The target is a STAS domain-containing protein from Geodermatophilus. The site spans a helix carrying D39 and R42 to D44, the stretch from G45 to R48, a second helix with D73, R76 and D77, and nearby S16 to G18 and G78 to E80.

Target sequence: MLHTHDRALVATLDRSAGTIRVSGHLTSLGADLVRGTADQLRSDGHLRVTLDVRGVRAADDEGWAVLRELHRDFRRDGGELLIRG

Starting antibody Fv: VH: DVQLQESGPSLVKPSQTLSLTCSVTGDSDSKFRISWIRKFPGNRLEYMGYVDYKGNSHYNPSLKSRISITRDTSKNQYYLDLNSVTTEDTATYYCANAGGNYWGQGTLVTVSA VL: DIVLTQSPATLSVTPGNSVSLSCRASQSIYTDLHWYQQKSHESPRLLIKFASELLSGIPSRFSGSGSGTDFTLSINSVETEDFGMYFCQQVKGKIQTFGGGTKLEIK

The predicted pose of the binder on its target:
């Protein structure tokens, strides 16, 4: 269990580039953070967002499902969620 | 299959409010980000503003105090109100999704005394 | 305000020849630029998204390039159906803007 001080997902946002860099554990709680951040960028007019998941140390099915849902949401807007793995 | 269609008056008198409706049909997602765009005589396009998927509205500063963009998610309809119109507001008005994949057919609104 | 300047305003071409249309942004918009074609009495038709991504169903003679402030739409071997207006649109800002357009017409 890798949950002592890094059980949460940490996200770094570059608003100018539209990039979210994440590290840590992509669980349901971590995925909620990613969703909230991505949704705020959508509301602020970003059509293309890059989600850098190279720092993700572990993920569960719920975490991946949220990313798939976000990907669909961006495509519905006519934009893109680019996942950099 | 998503379709957008503008409706409203084709003639409005100066100083009145121009009110248009964008109806969204097909794939029933009531949370589209819908933009309003107008095309002036002479082929100049102006992005007027949008309502986001949360229902918050965002406007071109050039139109700031005159414009209102709202929605009714139960009807899957999006509304444009432009107050205090002049002949310079004569244009073809479009609704579109944010990415520009879906556009309505456009509706010509003439502002004339 | 991000201003887009399209040039030329009018471009006359004989079918079969190739053309390039320019769009210049007043500040960097990365690759957040779309290209549209609009024919008379029609809605704009999205051709290229994000500077270079050709939409499905658009003929491959269309291509887009550029990043930052300078962008190009290229049409190789123009066909008669290609005549009309072409607009660029920046999609980086919350409030988007359009270029003034290029009219592509038969020579």
């Amino acid at each position: 269990m890798l949950h002592t001080h890094d059980r949460a997902l940490v996200a770094t946002l570059d608003r100018s580039a539209g990039t979210i860099r994440v590290s840590g554990h992509l669980t349901s709680l971590g995925a909620d953070l990613v969703r909230g951040t991505a949704d705020q960028l959508r509301s602020d007019g970003h059509l293309r967002v890059t989600l850098d998941v190279r720092g993700v140390r572990a993920a569960d099915d719920e975490g991946w499902a949220v990313l798939r849902e976000l990907h669909r949401d961006f495509r519905r807007d006519g934009g893109e969620l680019l996942i950099r793995g | 299959d998503v379709q957008l269609q503008e409706s409203g008056p084709s003639l409005v008198k100066p100083s009145q409010t121009l009110s248009l409706t964008c109806s969204v049909t097909g794939d029933s997602d009531s949370k589209f980000r819908i933009s309003w765009i107008r095309k002036f005589p002479g082929n100049r396009l102006e992005y007027m503003g949008y309502v986001d998927y949360k229902g918050n509205s965002h406007y071109n500063p050039s139109l700031k105090s005159r414009i209102s963009i709202t929605r009714d998610t139960s009807k899957n309809q999006y509304y444009l109100d432009l107050n205090s119109v002049t002949t310079e507001d004569t244009a073809t008005y479009y609704c579109a999704n944010a990415g520009g994949n879906y556009w309505g057919q456009g509706t010509l609104v003439t502002v004339s005394a | 305000d991000i201003v887009l300047t399209q040039s030329p305003a009018t471009l006359s071409v004989t079918p079969g020849n190739s053309v390039s249309l320019s769009c210049r942004a007043s500040q960097s918009i990365y690759t957040d630029l779309h290209w549209y074609q609009q024919k008379s009495h029609e809605s704009p038709r999205l051709l290229i998204k994000f500077a270079s991504e050709l939409l499905s169903g658009i003929p491959s003679r269309f291509s887009g390039s550029g990043s930052g402030t300078d962008f190009t739409l290229s049409i190789n071997s123009v066909e008669t159906e290609d005549f009309g207006m072409y607009f660029c649109q920046q999609v980086k800002g919350k409030i988007q803007t359009f270029g003034g357009g290029t009219k592509l017409e038969i020579k």

Antibody residues carry H: (heavy chain) or L: (light chain), while unprefixed residues, including H46 and L47, are the target's. Numbering is sequential along each chain. All structures and binding effects here come from prediction, with nothing measured at the bench. Each candidate is compared with the parent sequence, the best design so far.

What do H:N97H and H:N101Q do? H:N97 hydrogen-bonds to the D77 backbone, and H:N101 grazes G78. Predicted binding is essentially unchanged, so the parent sequence stays. The histidine bonds to the R76 backbone instead, perhaps an even trade, and the glutamine finds no steady partner.

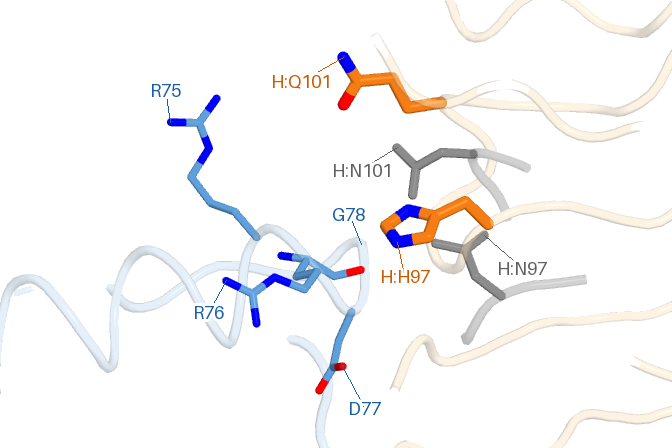
H:N97H and H:N101Q near R76, D77 and G78, with old side chains gray, new ones orange and target residues blue. In every panel, a dashed line is a polar contact in that particular model; the discussion ignores those that don't recur across predictions.

How does H:D29N fare with L:F50Y? H:D29 forms a salt bridge with R76, while L:F50 lies against L47, R48, G79 and E80. The candidate underperforms badly in silico and cannot be placed reliably. The lost charge or the added hydroxyl could be responsible.

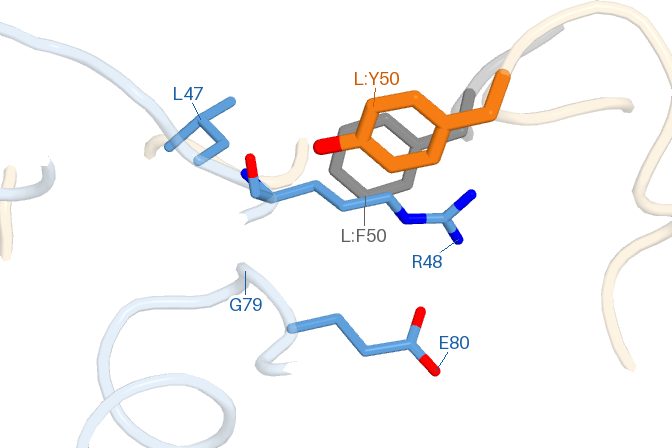
L:F50Y beside L47, R48, G79 and E80.

What if L:F50Y is paired with L:T31E? The threonine hydrogen-bonds to R48, which the phenylalanine also touches. Predicted binding is sharply reduced, again with no dependable pose. Glutamate could in principle pair with R48, so suspicion falls on the shared tyrosine, though neither candidate isolates it.

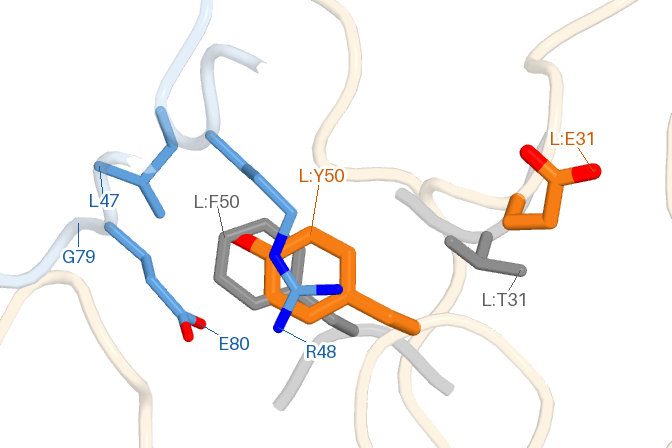
L:F50Y and L:T31E with L47, R48, G79 and E80.

What comes of H:A98Y, H:N101W and L:F50E? H:A98 brushes L47 and D77, H:N101 brushes G78, and L:F50 covers the patch around L47. This candidate falls far behind in silico, its placement uncertain. Glutamate would put a charge beside greasy L47 and acidic E80, but the two new rings might also crowd the interface.

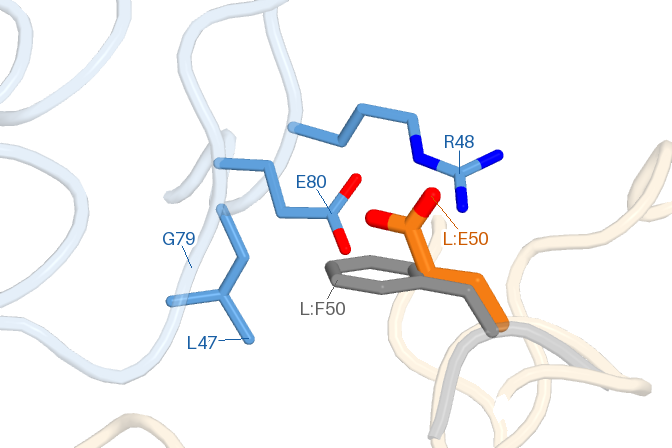
L:F50E overlaid on the parent's pose, near L47, R48, G79 and E80.

How about H:Y50S with L:Q96H? H:Y50 hydrogen-bonds to the S43 backbone, and L:Q96 only skims L47. Predicted binding is improved, and both mutations enter the parent sequence. The serine has no steady contact, but L:H96 bonds to the G45 backbone, while H:N56 and H:H58 engage S43. Glycine leaves its backbone accessible, so histidine's new bond plausibly helps offset those that H:Y53 loses to D39.

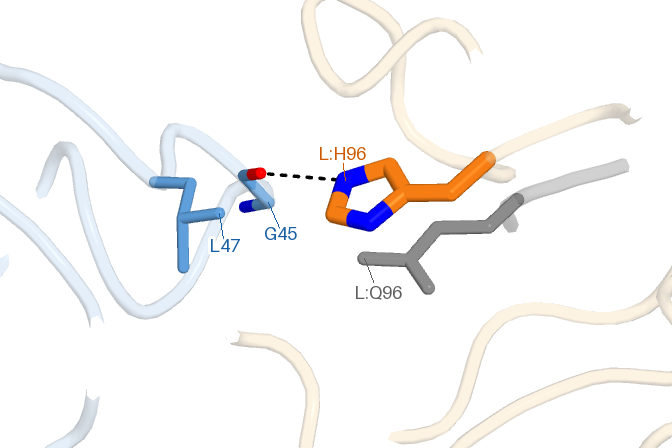
L:Q96H beside G45 and L47.

Where do H:R33V, H:H58Y and L:K49L lead? H:R33 and H:H58 both bond to the S43 backbone, while framework residue L:K49 has no steady partner. The result is a steep drop in predicted binding, without a credible pose. Valine cannot replace arginine's hydrogen bond, which may contribute.

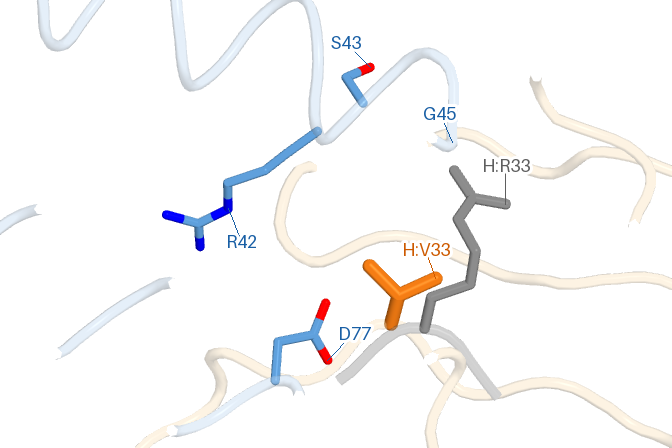
H:R33V with R42, S43, G45 and D77.

What happens with H:F32H, L:H34M and L:K92S? The original residues respectively rest on D77, graze L47 and bond to the S16 backbone. Predicted binding holds about level, and the parent sequence stands. All three replacements touch the target only lightly, though a new bond from L:K49 to the G78 backbone may compensate.

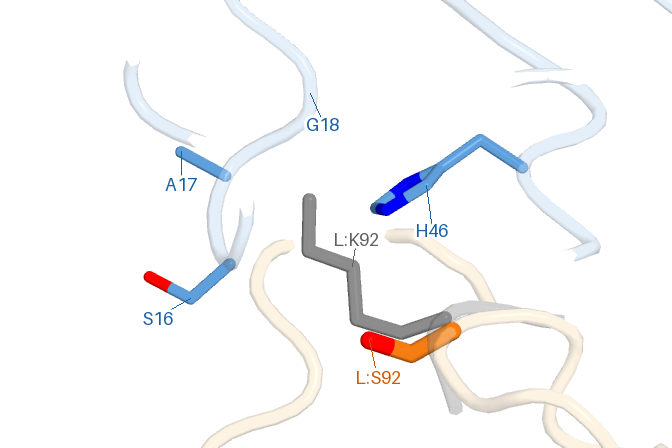
L:K92S near S16, A17, G18 and H46.

What is the effect of H:A98F and L:D32N? H:A98 is at the edge of L47, and L:D32 at the edge of R48. The candidate roughly ties in silico and is set aside. The phenylalanine settles against G45 and L47, and H:D27 pairs with R76, but hydrogen bonds from H:D52, H:N56 and H:H58 to S43 disappear. Gains and losses may cancel.

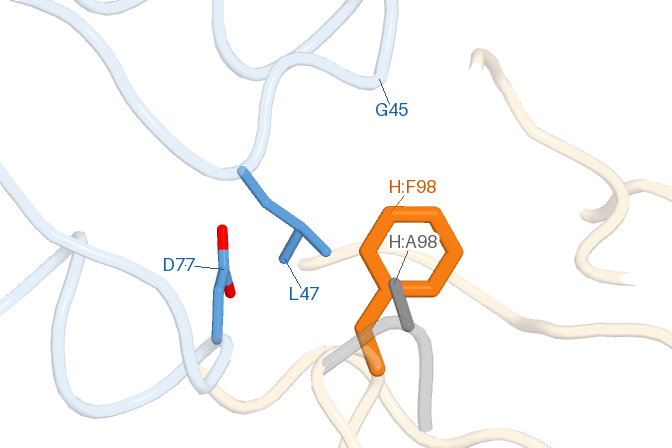
H:A98F with G45, L47 and D77.

How do H:R33Y and H:G99K play out? The arginine bonds to the S43 backbone, and the glycine sits lightly against L47, D77 and G78. Predicted binding is greatly reduced, and no trustworthy pose emerges. Lysine may be too large for the glycine's niche, although this pair alone cannot assign blame.

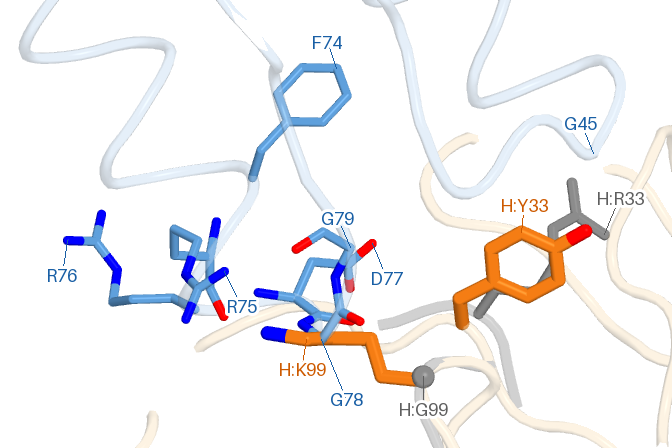
H:R33Y and H:G99K overlaid on the parent's pose, near G45 and F74 to G79.

And H:R33I, H:N97D and L:F50I together? H:R33 holds the S43 backbone, H:N97 skims D77 and G78, and L:F50 covers L47, R48 and G79. The trio underperforms heavily in silico, with its position unresolved. Possible causes include a lost hydrogen bond, a new acid near D77 and the removal of a flat ring.

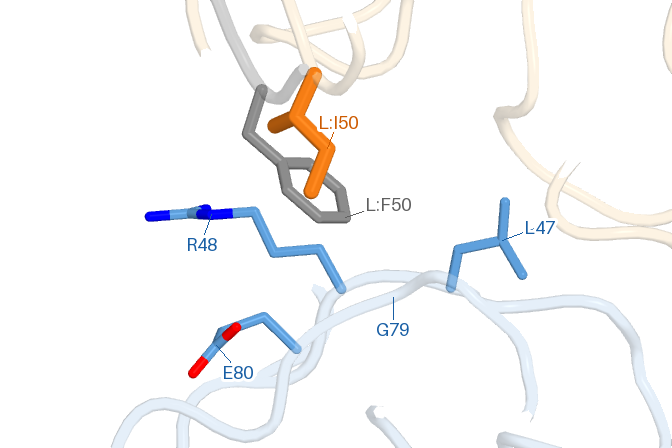
L:F50I beside L47, R48, G79 and E80.

What follows from H:F32K, H:R33Y and H:Y53H? H:F32 leans on D77, H:R33 bonds to S43, and H:Y53 now lacks a steady contact. This candidate outperforms the parent sequence in silico and replaces it. H:K32 makes no steady contact, but H:Y33 lies against L47 and D77. H:H53 bonds to D39 and touches R42, while H:K54 forms a salt bridge with D39. Renewed contact with that acid probably helps. Since H:R33Y is tolerated here, H:G99K looks the likelier culprit earlier.

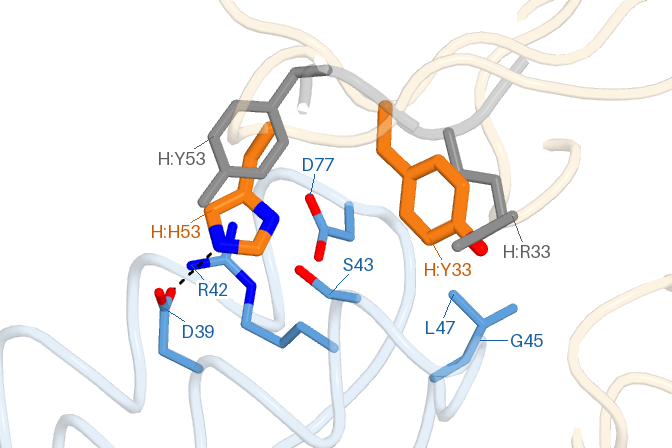
H:R33Y and H:Y53H with D39, R42, S43, G45, L47 and D77.

What does H:N97H do alongside L:Y30N? H:N97 brushes R76 to G78, while L:Y30 bonds to S16 and covers S16 and A17. Predicted binding falls steeply. Both replacements make only faint contact, and the bonds from H:H53 and H:K54 to D39 vanish. The pair may loosen both sides of the site.

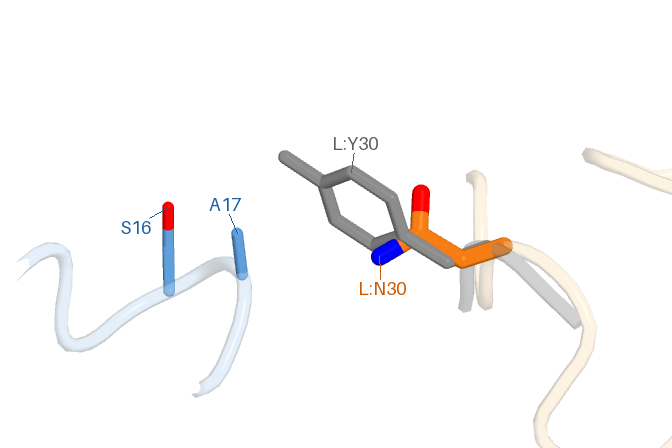
L:Y30N beside S16 and A17.

What if L:Y30N comes with H:Y33R and L:K92H? H:Y33 rests on L47 and D77, and the two light-chain residues bond to S16. Predicted binding shows little change, leaving the parent sequence in place. Contact with S16 fades, but the arginine forms a salt bridge with D77 and bonds to the backbones of R42, G45 and H46. That network may offset the loss, despite the like charge of R42.

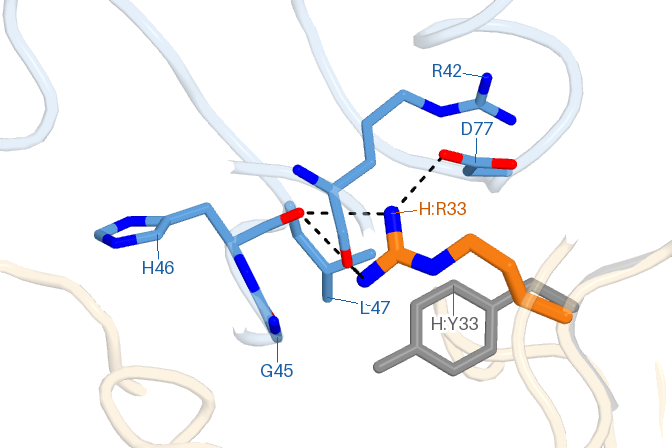
H:Y33R with R42, G45, H46, L47 and D77.

How do H:S50Y, H:A98F and L:G93N combine? H:S50 has no steady contact, H:A98 grazes L47 and D77, and L:G93 grazes D44 and G45. Predicted binding is improved, and all three are carried forward. The restored H:Y50 bonds to the S43 and G45 backbones, H:F98 presses against G45, L47 and D77, and L:N93 stays peripheral. H:K31 gains a salt bridge with D73, while H:H53 loses its bond to D39. The rings may complement each other, since H:A98F brought no net gain earlier with serine at H:50.

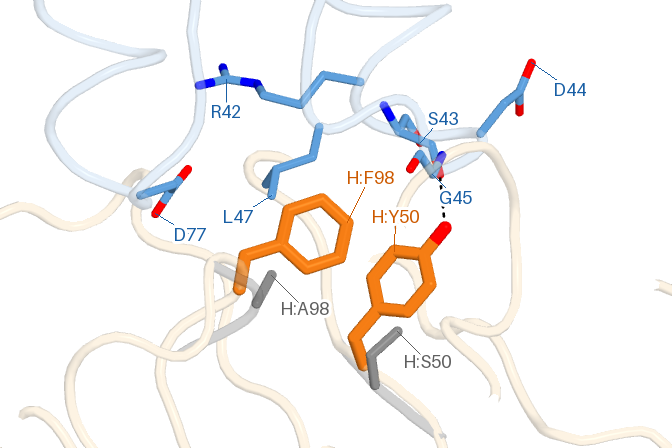
H:A98F and H:S50Y with R42 to G45, L47 and D77.

What about H:K54I, H:G99A and L:V91A? H:K54 now has no steady partner, H:G99 shares a backbone hydrogen bond with D77, and L:V91 both touches L47 and bonds to its backbone. The candidate underperforms by a wide margin in silico. H:I54 stays clear of the target and L:A91 keeps valine's contacts. H:A99 meets L47 and G78 but loses the D77 bond, and the links from H:Y33 to D77 and H:K31 to D73 also break. Even a methyl group may be too much at H:99.

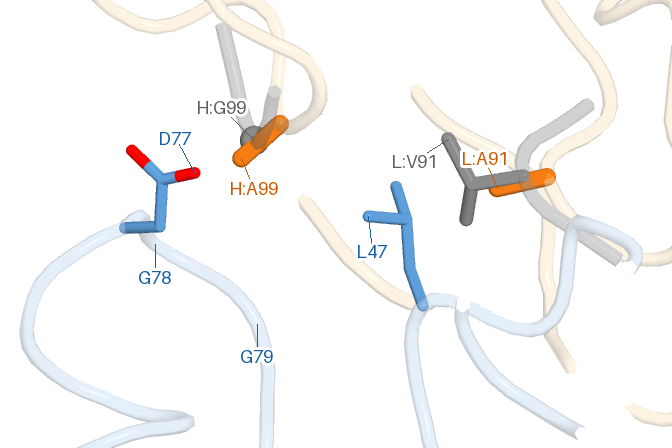
L:V91A and H:G99A with L47, D77, G78 and G79.

The best design is therefore the one produced by H:S50Y, H:A98F and L:G93N, and it far outperforms the start in silico. Its net mutations are H:F32K, H:R33Y, H:Y53H, H:A98F, L:G93N and L:Q96H.

Final sequence: VH: DVQLQESGPSLVKPSQTLSLTCSVTGDSDSKKYISWIRKFPGNRLEYMGYVDHKGNSHYNPSLKSRISITRDTSKNQYYLDLNSVTTEDTATYYCANFGGNYWGQGTLVTVSA VL: DIVLTQSPATLSVTPGNSVSLSCRASQSIYTDLHWYQQKSHESPRLLIKFASELLSGIPSRFSGSGSGTDFTLSINSVETEDFGMYFCQQVKNKIHTFGGGTKLEIK

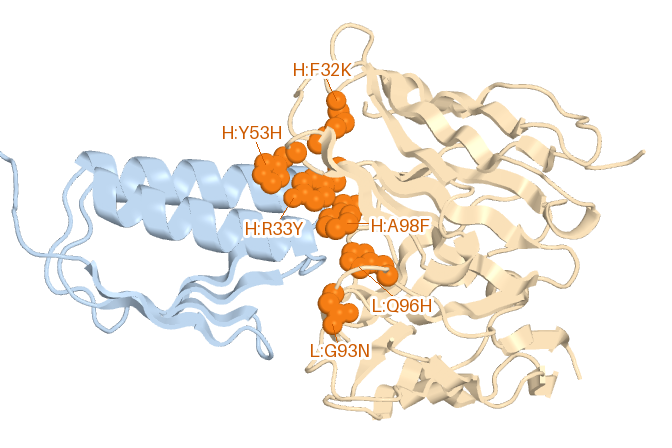
The final complex, with the target pale blue, the antibody pale orange and side chains that differ from the start as orange spheres.

The predictions favor a nonpolar cover for L47, supplied by H:F98, L:F50 and L:V91, surrounded by hydrogen bonds. H:Y33, H:Y50 and L:H96 reach the exposed backbone at S43 and G45, while H:D52 and H:H58 also engage S43. Arginine is a plausible alternative at H:33. At the rim, complementary charges fit: H:D29 with R76, H:K31 with D73 and L:E53 with R48. L:Y30 covers S16 and A17, and H:H53 rests on D39.

They also favor keeping H:G99, whose backbone meets D77, and avoiding aliphatic residues at H:33 or replacements for L:F50. Every candidate making one of those changes loses heavily in silico, though always with other mutations present, so these cautions remain inferences.